# A minibinder around a tryptophan of the MANF homolog

A tryptophan at the end of a helix is the most distinctive residue of this site on the mesencephalic astrocyte-derived neurotrophic factor (MANF) homolog from Protostomia. All structures and binding effects described here come from computation; none was measured in a laboratory.

Target sequence: MRLILVTFFLCFTYTFGAKVNDETCEVCVKFVRRFENSLEDAAKGNMDKISDAFKKFCLTAKGKDERFCYYVGGLKTSATYIVNELAKPVSWGMPAEKVCEKLKAKDSQICDLKYEKSVDFSTVKFDKLKVKELKKILENWGEVCRGCTEKSEFIRLVKELLPKYEPEAAKKRKDEL

Starting binder, 68 residues: DDAIDAYLKGLVREAEPYMSAKDKSKSRILQQQIANAKRDAEEGDEDAAELLPYLYRQLEAFSYGVMQ

In silico complex, binder last:
Amino acid sequence: MRLILVTFFLCFTYTFGAKVNDETCEVCVKFVRRFENSLEDAAKGNMDKISDAFKKFCLTAKGKDERFCYYVGGLKTSATYIVNELAKPVSWGMPAEKVCEKLKAKDSQICDLKYEKSVDFSTVKFDKLKVKELKKILENWGEVCRGCTEKSEFIRLVKELLPKYEPEAAKKRKDEL
Amino acid sequence: DDAIDAYLKGLVREAEPYMSAKDKSKSRILQQQIANAKRDAEEGDEDAAELLPYLYRQLEAFSYGVMQ
């Protein structure tokens, strides 16, 4: 019984201190994975080239990605510079999840970054969304509802464009659209 | 350590005739990554030391995969 309790406690503690992954460190893991996939072969084993490539990759970062770049020191405006704490494990070929675990140990704020909650297009009830939220959906798609003044007009446009921008969700919602 | 290095060097050399230009580039990258992790592990980086067995398995699996 005591051995079982110790084993259960260790499993619970291990699970509670869960792996750094797409859910527990969303912005870091997704951004670092994109960065690693963007690296040219010539840079992959070279820490200095990786550091320079990371700063360049950060030039187009927006929103939470820009915030991540700020925390790591990938921006000219960054207050702290832990770019080497990213570049070094990347130069080893470390997976993004482990890179972010290492970065979290240096700055716990890194895993607190979360992308804005995205709408689940396969299940969302568009009439329950506010006009501001419908406008945000269109903006994320690069679309504008020209001449729209009523919520129903925004809903109609979002539903019309859904197959273009969210084809899998549109398939699942065929009877509702 | 030295035994693993000798083993992997021999394996890479045996696999080299089967490698395309792209395979040779990937092999070189894997070898460079191992060299980087070894250097940093020798300097006391525990994360580098923990990663080395994984990197060895990657180079080994790649080399055998090319020969098939």
């Amino acid at each position: 019984m005591r051995l079982i309790l110790v084993t259960f406690f260790l499993c619970f503690t291990y699970t509670f201190g869960a792996k750094v992954n797409d859910e527990t460190c969303e912005v870091c893991v997704k951004f670092v994975r994109r960065f690693e996939n963007s690296l040219e072969d010539a840079a992959k084993g070279n820490m200095d080239k990786i550091s320079d490539a990371f700063k360049k990759f950060c030039l187009t970062a927006k929103g939470k990605d820009e915030r991540f770049c700020y925390y790591v020191g990938g921006l000219k405006t960054s207050a702290t510079y832990i770019v080497n704490e990213l570049a070094k494990p990347v130069s080893w070929g470390m997976p993004a999840e482990k890179v972010c675990e290492k970065l979290k140990a240096k700055d716990s704020q890194i895993c607190d970054l979360k992308y804005e909650k995205s709408v689940d297009f396969s299940t969302v009830k568009f009439d329950k969304l506010k006009v501001k939220e419908l406008k945000k959906i269109l903006e994320n798609w690069g679309e504008v509802c020209r001449g729209c003044t009523e919520k129903s007009e925004f809903i109609r446009l979002v539903k019309e464009l859904l197959p273009k921008y969210e084809p899998e969700a549109a398939k699942k919602r065929k009877d509702e659209l | 350590d030295d035994a693993i290095d000798a083993y992997l060097k021999g394996l890479v050399r045996e696999a080299e005739p089967y490698m395309s230009a792209k395979d040779k580039s990937k092999s070189r990258i894997l070898q460079q990554q191992i060299a980087n992790a070894k250097r940093d592990a020798e300097e006391g980086d525990e994360d580098a030391a923990e990663l080395l067995p994984y990197l060895y398995r990657q180079l080994e699996a790649f080399s055998y995969g090319v020969m098939q």

That tryptophan is target W92. At the start, the binder meets it with Q33, A37 and D40 from helix 2, D45 from a loop, and D47, A48 and L51 from helix 3. Each step edits the current lead, the best binder so far.

## Helix 2 and its neighbor, helix 3

Problem 1. What does I29->V, in helix 2, do to the starting binder?

Solution. It comes out ahead in the prediction and becomes the current lead. Valine rests against target D41 and K44 just as isoleucine does, although the binder shifts position. The unchanged partners leave the gain unexplained, but a shorter side chain may let the helix settle better.

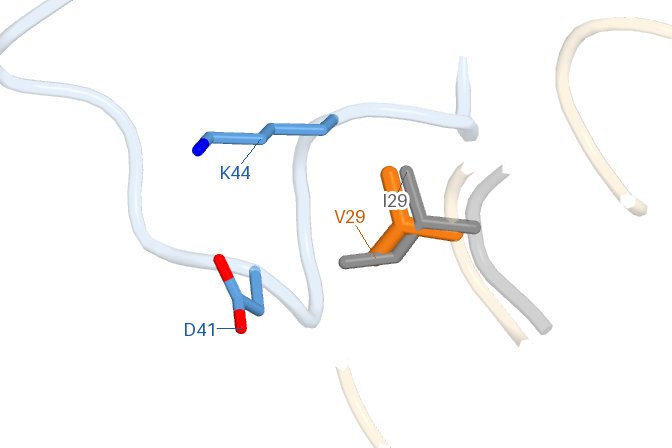
I29->V beside target D41 and K44, with the old side chain gray, the new one orange and target residues blue. Dashes in these pictures mark polar contacts in a single prediction; only those that persist from model to model count as bonds in the text.

Problem 2. How do V29->R and A37->E, both in helix 2, fare together?

Solution. The pair is computed to be strongly unfavorable. In the lead, V29 touches target D41 and K44, and A37 lies against target W92; the variant cannot be placed reliably. Both edits put a long, charged side chain where a small nonpolar one sits, so either could be responsible.

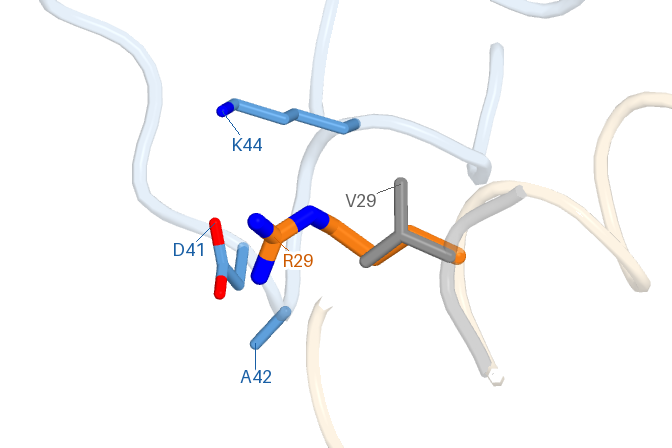
V29->R, overlaid on the lead's pose, near target D41, A42 and K44.

Problem 3. What follows from D47->L in helix 3?

Solution. The prediction puts it far behind. Aspartate contacts target W92 and forms a salt bridge with target K102. Leucine still touches both, but it cannot pair with the lysine's charge, and the binder moves. It probably gives up an interaction without supplying enough in return.

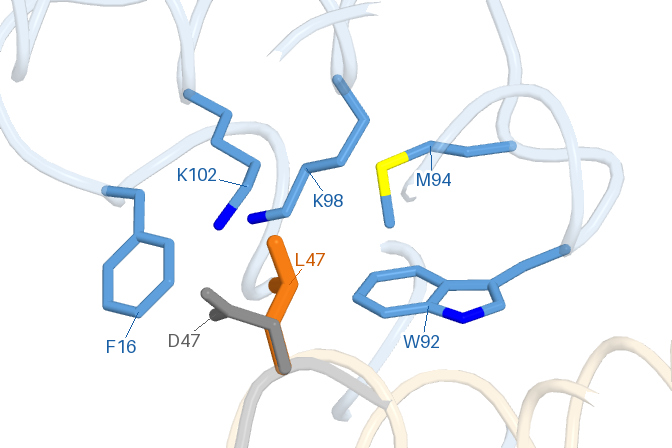
D47->L, with the old binder overlaid on the new pose, near target W92, M94, K98 and K102.

Problem 4. How does helix 2 respond to S25->Y, Q32->K and N36->T?

Solution. This variant falls far behind in the prediction. In the lead, S25 hydrogen-bonds to target D41, Q32 leans on target G45, and N36 hydrogen-bonds to the backbone of target G45 and S91. No dependable arrangement emerges after the edits. Threonine may lack the reach of asparagine's amide, though the step does not isolate that edit.

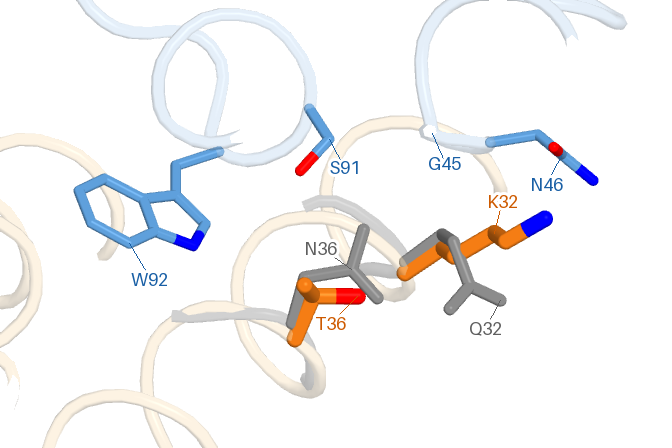
N36->T and Q32->K, overlaid on the lead's pose, near target G45, N46, S91 and W92.

Problem 5. What is the effect of V29->H alone?

Solution. It is computed to be highly unfavorable, so V29 stays. Valine fits against target D41 and K44, whereas the histidine variant has no well-defined position on the target. A wider, polar ring seems ill suited to a spot where even isoleucine trails valine.

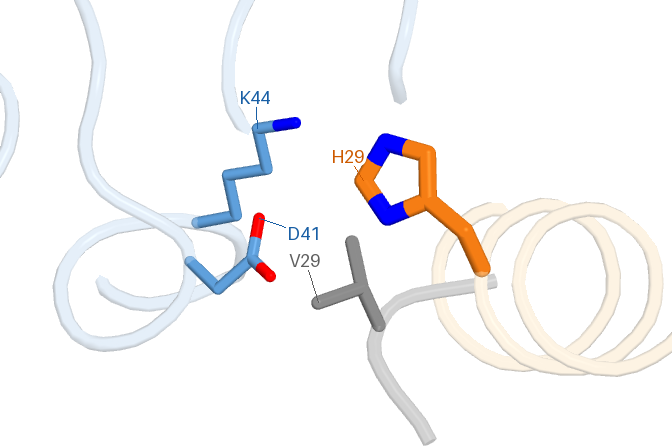
V29->H beside target D41 and K44.

## The surface around target W92

Problem 6. Where do A48->I, E50->D and L51->Y, all in helix 3, leave the design?

Solution. They leave it far behind in the prediction. I48 keeps alanine's contact with target W92, while D50 loses glutamate's faint touch on target K98. Unlike leucine, Y51 misses target W92; it keeps M94, reaches P95 and hydrogen-bonds to the G93 backbone. The binder shifts, and its D47 stops packing against target W92 and K102, as does its Y54 against target P95. Added bulk may be displacing helix 3, at a cost the new hydrogen bond cannot repay.

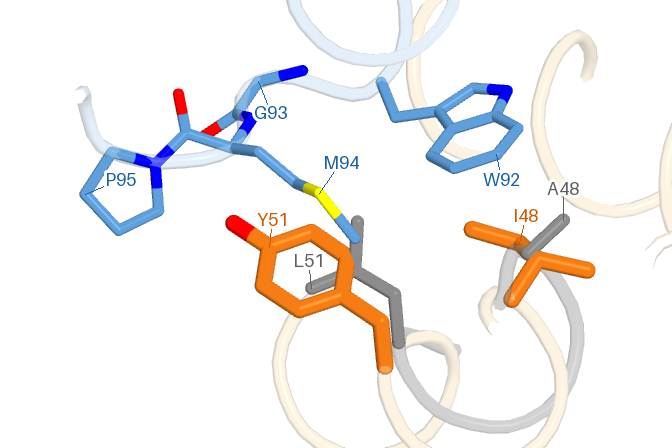
L51->Y and A48->I, with the old binder overlaid on the new pose, near target W92, G93, M94 and P95.

Problem 7. What happens with S25->Y in helix 2 and A48->Y in helix 3?

Solution. The computed effect is very unfavorable. Large rings replace the serine that hydrogen-bonds to target D41 and the alanine that sits against target W92, and the binder's placement becomes uncertain. Crowding is plausible, but neither edit is tested alone.

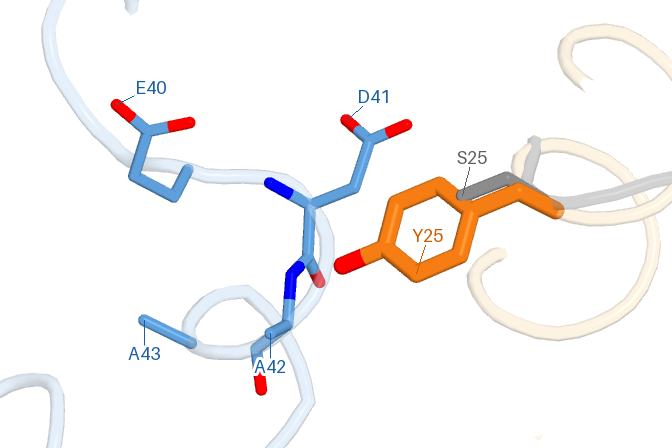
S25->Y, overlaid on the lead's pose, near target E40, D41, A42 and A43.

Problem 8. How does A37->F, in helix 2, compare with the current lead?

Solution. It comes out far behind in the prediction. Alanine's methyl group lies directly against target W92, and with phenylalanine no convincing complex forms. Aromatic rings can stack, but they need room, which this position probably lacks.

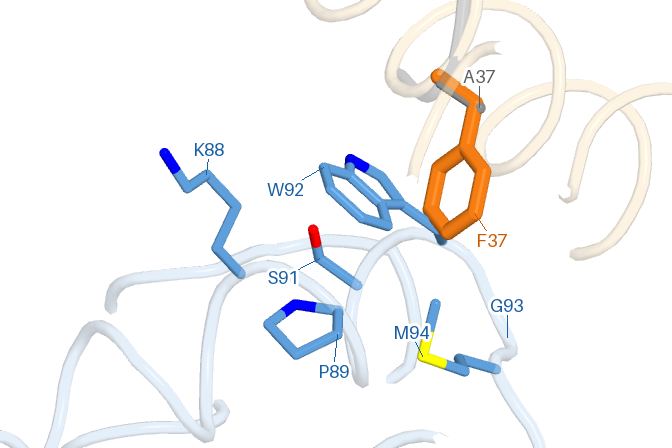
A37->F, overlaid on the lead's pose, near target K88, S91, W92 and M94.

Problem 9. What comes of Y7->A in helix 1 with Q33->W in helix 2?

Solution. The pair is computed to be favorable, and both edits join the current lead. W33 keeps glutamine's contacts with target W92 and G93, while also lying against target K44 and hydrogen-bonding to its backbone as the pose adjusts. Tryptophan's broad ring and NH donor suit both jobs. Binder position 7 has no lasting target contact before or after, so W33 is the likelier contributor, though the edits are not separated.

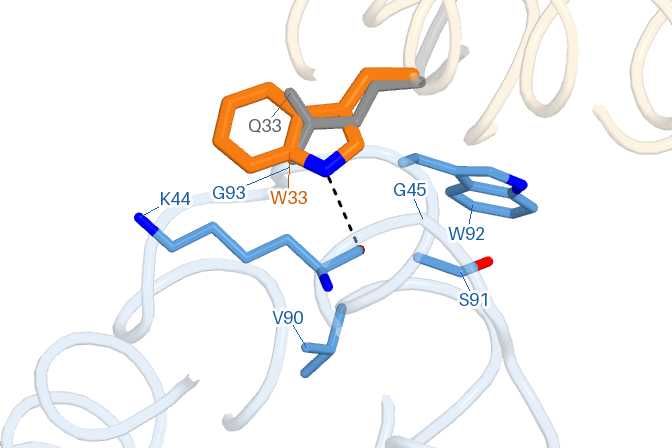
Q33->W among target K44, G45, S91, W92 and G93.

Problem 10. How does helix 3 take A48->R, L51->R and Y54->I?

Solution. The variant lands far behind in the prediction. In the lead, A48 and L51 cover target W92, L51 also meets target M94, and Y54 grazes target P95. The edited binder finds no reliable fit, perhaps because long, charged arginines match this largely nonpolar patch poorly.

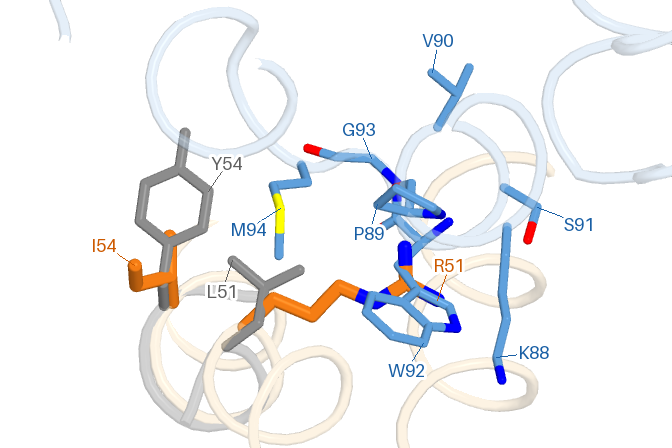
L51->R and Y54->I, overlaid on the lead's pose, near target S91, W92, G93 and M94.

Problem 11. What do N36->Y, A37->L and A48->M do in combination?

Solution. They are computed to be sharply unfavorable. The edits remove the amide that bonds to the backbone of target G45 and S91 and enlarge both alanines beside target W92. Lost hydrogen bonds or crowding could be the cause; the modelled complex is too uncertain to tell.

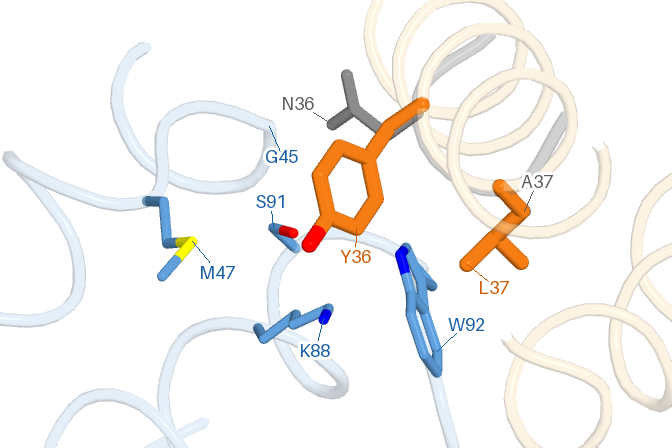
N36->Y and A37->L, overlaid on the lead's pose, near target G45, K88, S91 and W92.

Problem 12. What is the result of A37->T with A48->M?

Solution. This pair comes out far behind in the prediction, with no trustworthy placement. Binder N36 is intact here, so replacing the two alanines that touch target W92 is enough for a large setback. Space beside the ring appears tight, though each edit's share is unknown.

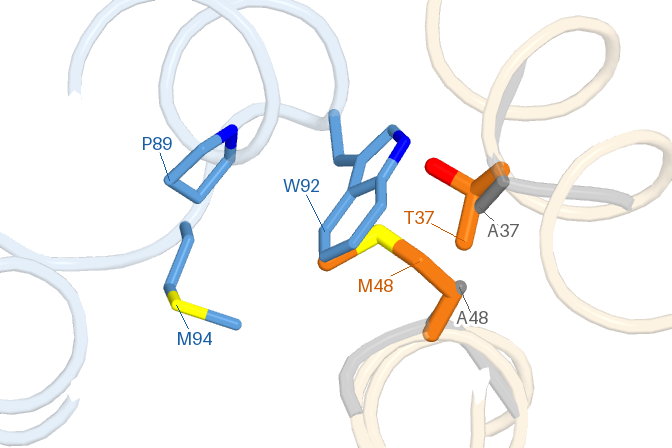
A48->M and A37->T, overlaid on the lead's pose, near target P89, W92 and M94.

## The binder's loop and its flanks

Problem 13. How do D40->Y in helix 2 and D47->L and L51->F in helix 3 fare?

Solution. The set is computed to be strongly unfavorable. Y40 touches target K88 and W92 but loses aspartate's hydrogen bond to W92. L47 meets target M94 instead of W92 and K102, giving up the salt bridge. F51 adds target G93 and P95 to leucine's contacts. The added packing apparently fails to offset the losses, and D47->L is already costly alone.

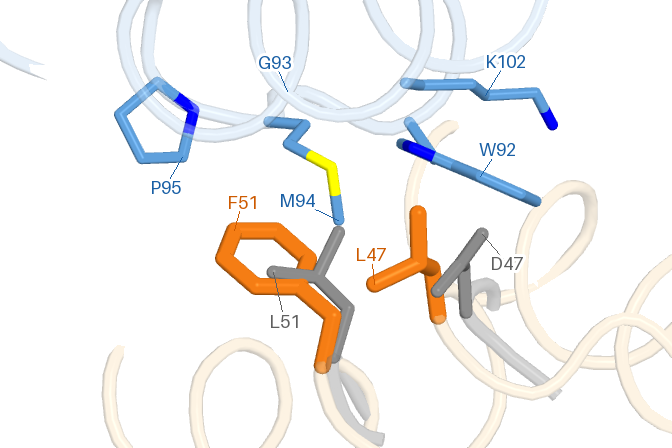
L51->F and D47->L beside target W92, G93, M94, P95 and K102.

Problem 14. Where do D47->W, Y54->T and Q58->K, all in helix 3, place the design?

Solution. It comes out ahead in the prediction, and the current lead takes all three edits. W47 loses the salt bridge to target K102 but still contacts W92 and K102, and extends to M94 and E101. T54 drops tyrosine's light touch on target P95, and position 58 has no persistent target contact either way. A broad ring may repay the lost charge pair where leucine cannot, although the other edits could contribute.

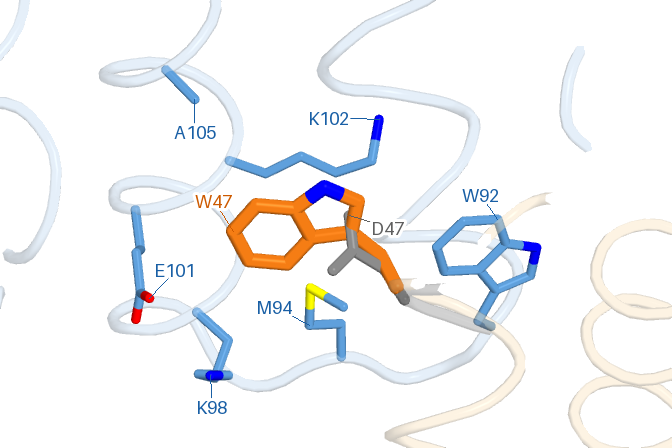
D47->W among target W92, M94, K98, E101, K102 and A105.

Problem 15. What follows from V29->E in helix 2, D45->F in the loop and L51->V in helix 3?

Solution. The prediction puts this variant far behind. In the lead, V29 meets target D41 and K44, D45 meets target W92, and L51 meets target W92 and M94. The variant has no clear docking position. Glutamate might repel target D41, phenylalanine might crowd the loop, or valine might be too short.

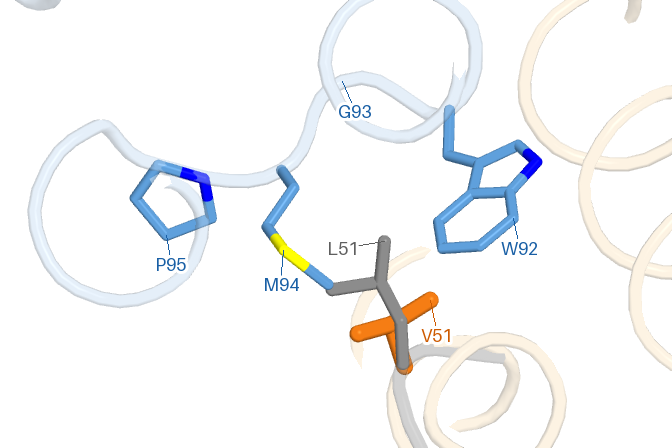
L51->V, overlaid on the lead's pose, near target W92, G93, M94 and P95.

Problem 16. What does D45->I do on its own in the loop?

Solution. It is computed to be very unfavorable, so D45 stays. Aspartate rests against target W92, while the isoleucine variant cannot be positioned with confidence. D45 forms salt bridges with target K88 and K102 in the starting binder but not in the current lead, so the contacts do not fully explain the result. General charge attraction or loop shape may matter.

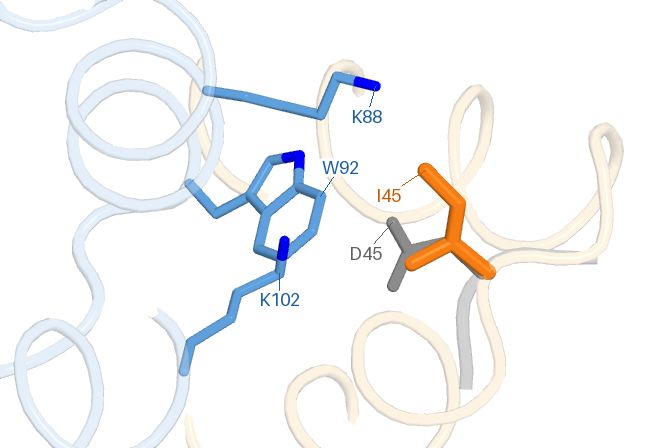
D45->I, overlaid on the lead's pose, near target K88, W92 and K102.

## The whole interface

The best design carries Y7->A, I29->V, Q33->W, D47->W, Y54->T and Q58->K, and comes out far ahead of the start in the prediction, with a confidently modelled interface.

Final sequence: DDAIDAALKGLVREAEPYMSAKDKSKSRVLQQWIANAKRDAEEGDEWAAELLPTLYRKLEAFSYGVMQ

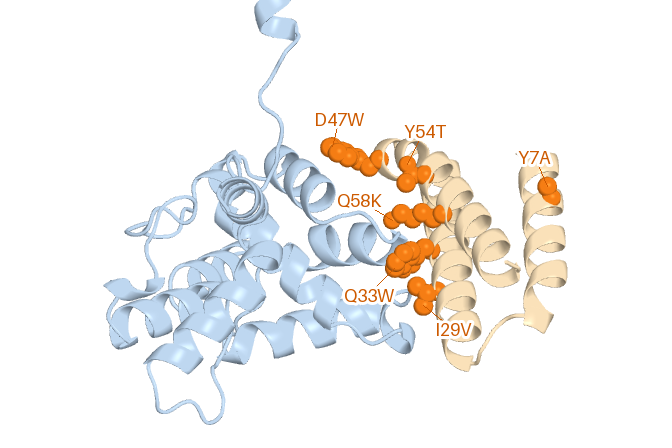
The final complex, with the target pale blue, the binder pale orange and side chains that differ from the start as orange spheres.

The predictions favor a binder that surrounds target W92 closely, with alanines at 37 and 48, leucine at 51, a hydrogen-bonding aspartate at 40 and another aspartate at 45. Tryptophans at binder positions 33 and 47, each introduced alongside other edits, extend that surface toward target K44 and toward target M94, E101 and K102. Along helix 2, the favored design has a compact valine at 29 and keeps the hydrogen bonds from S25 to target D41 and from N36 to the target backbone.

Single edits argue against histidine at 29, phenylalanine at 37, isoleucine at 45 and leucine at 47. Combined edits suggest, less firmly, avoiding bulk at 48, charge at 29, 37 or 51, and the loss of the hydrogen-bonding side chains at 25, 36 and 40.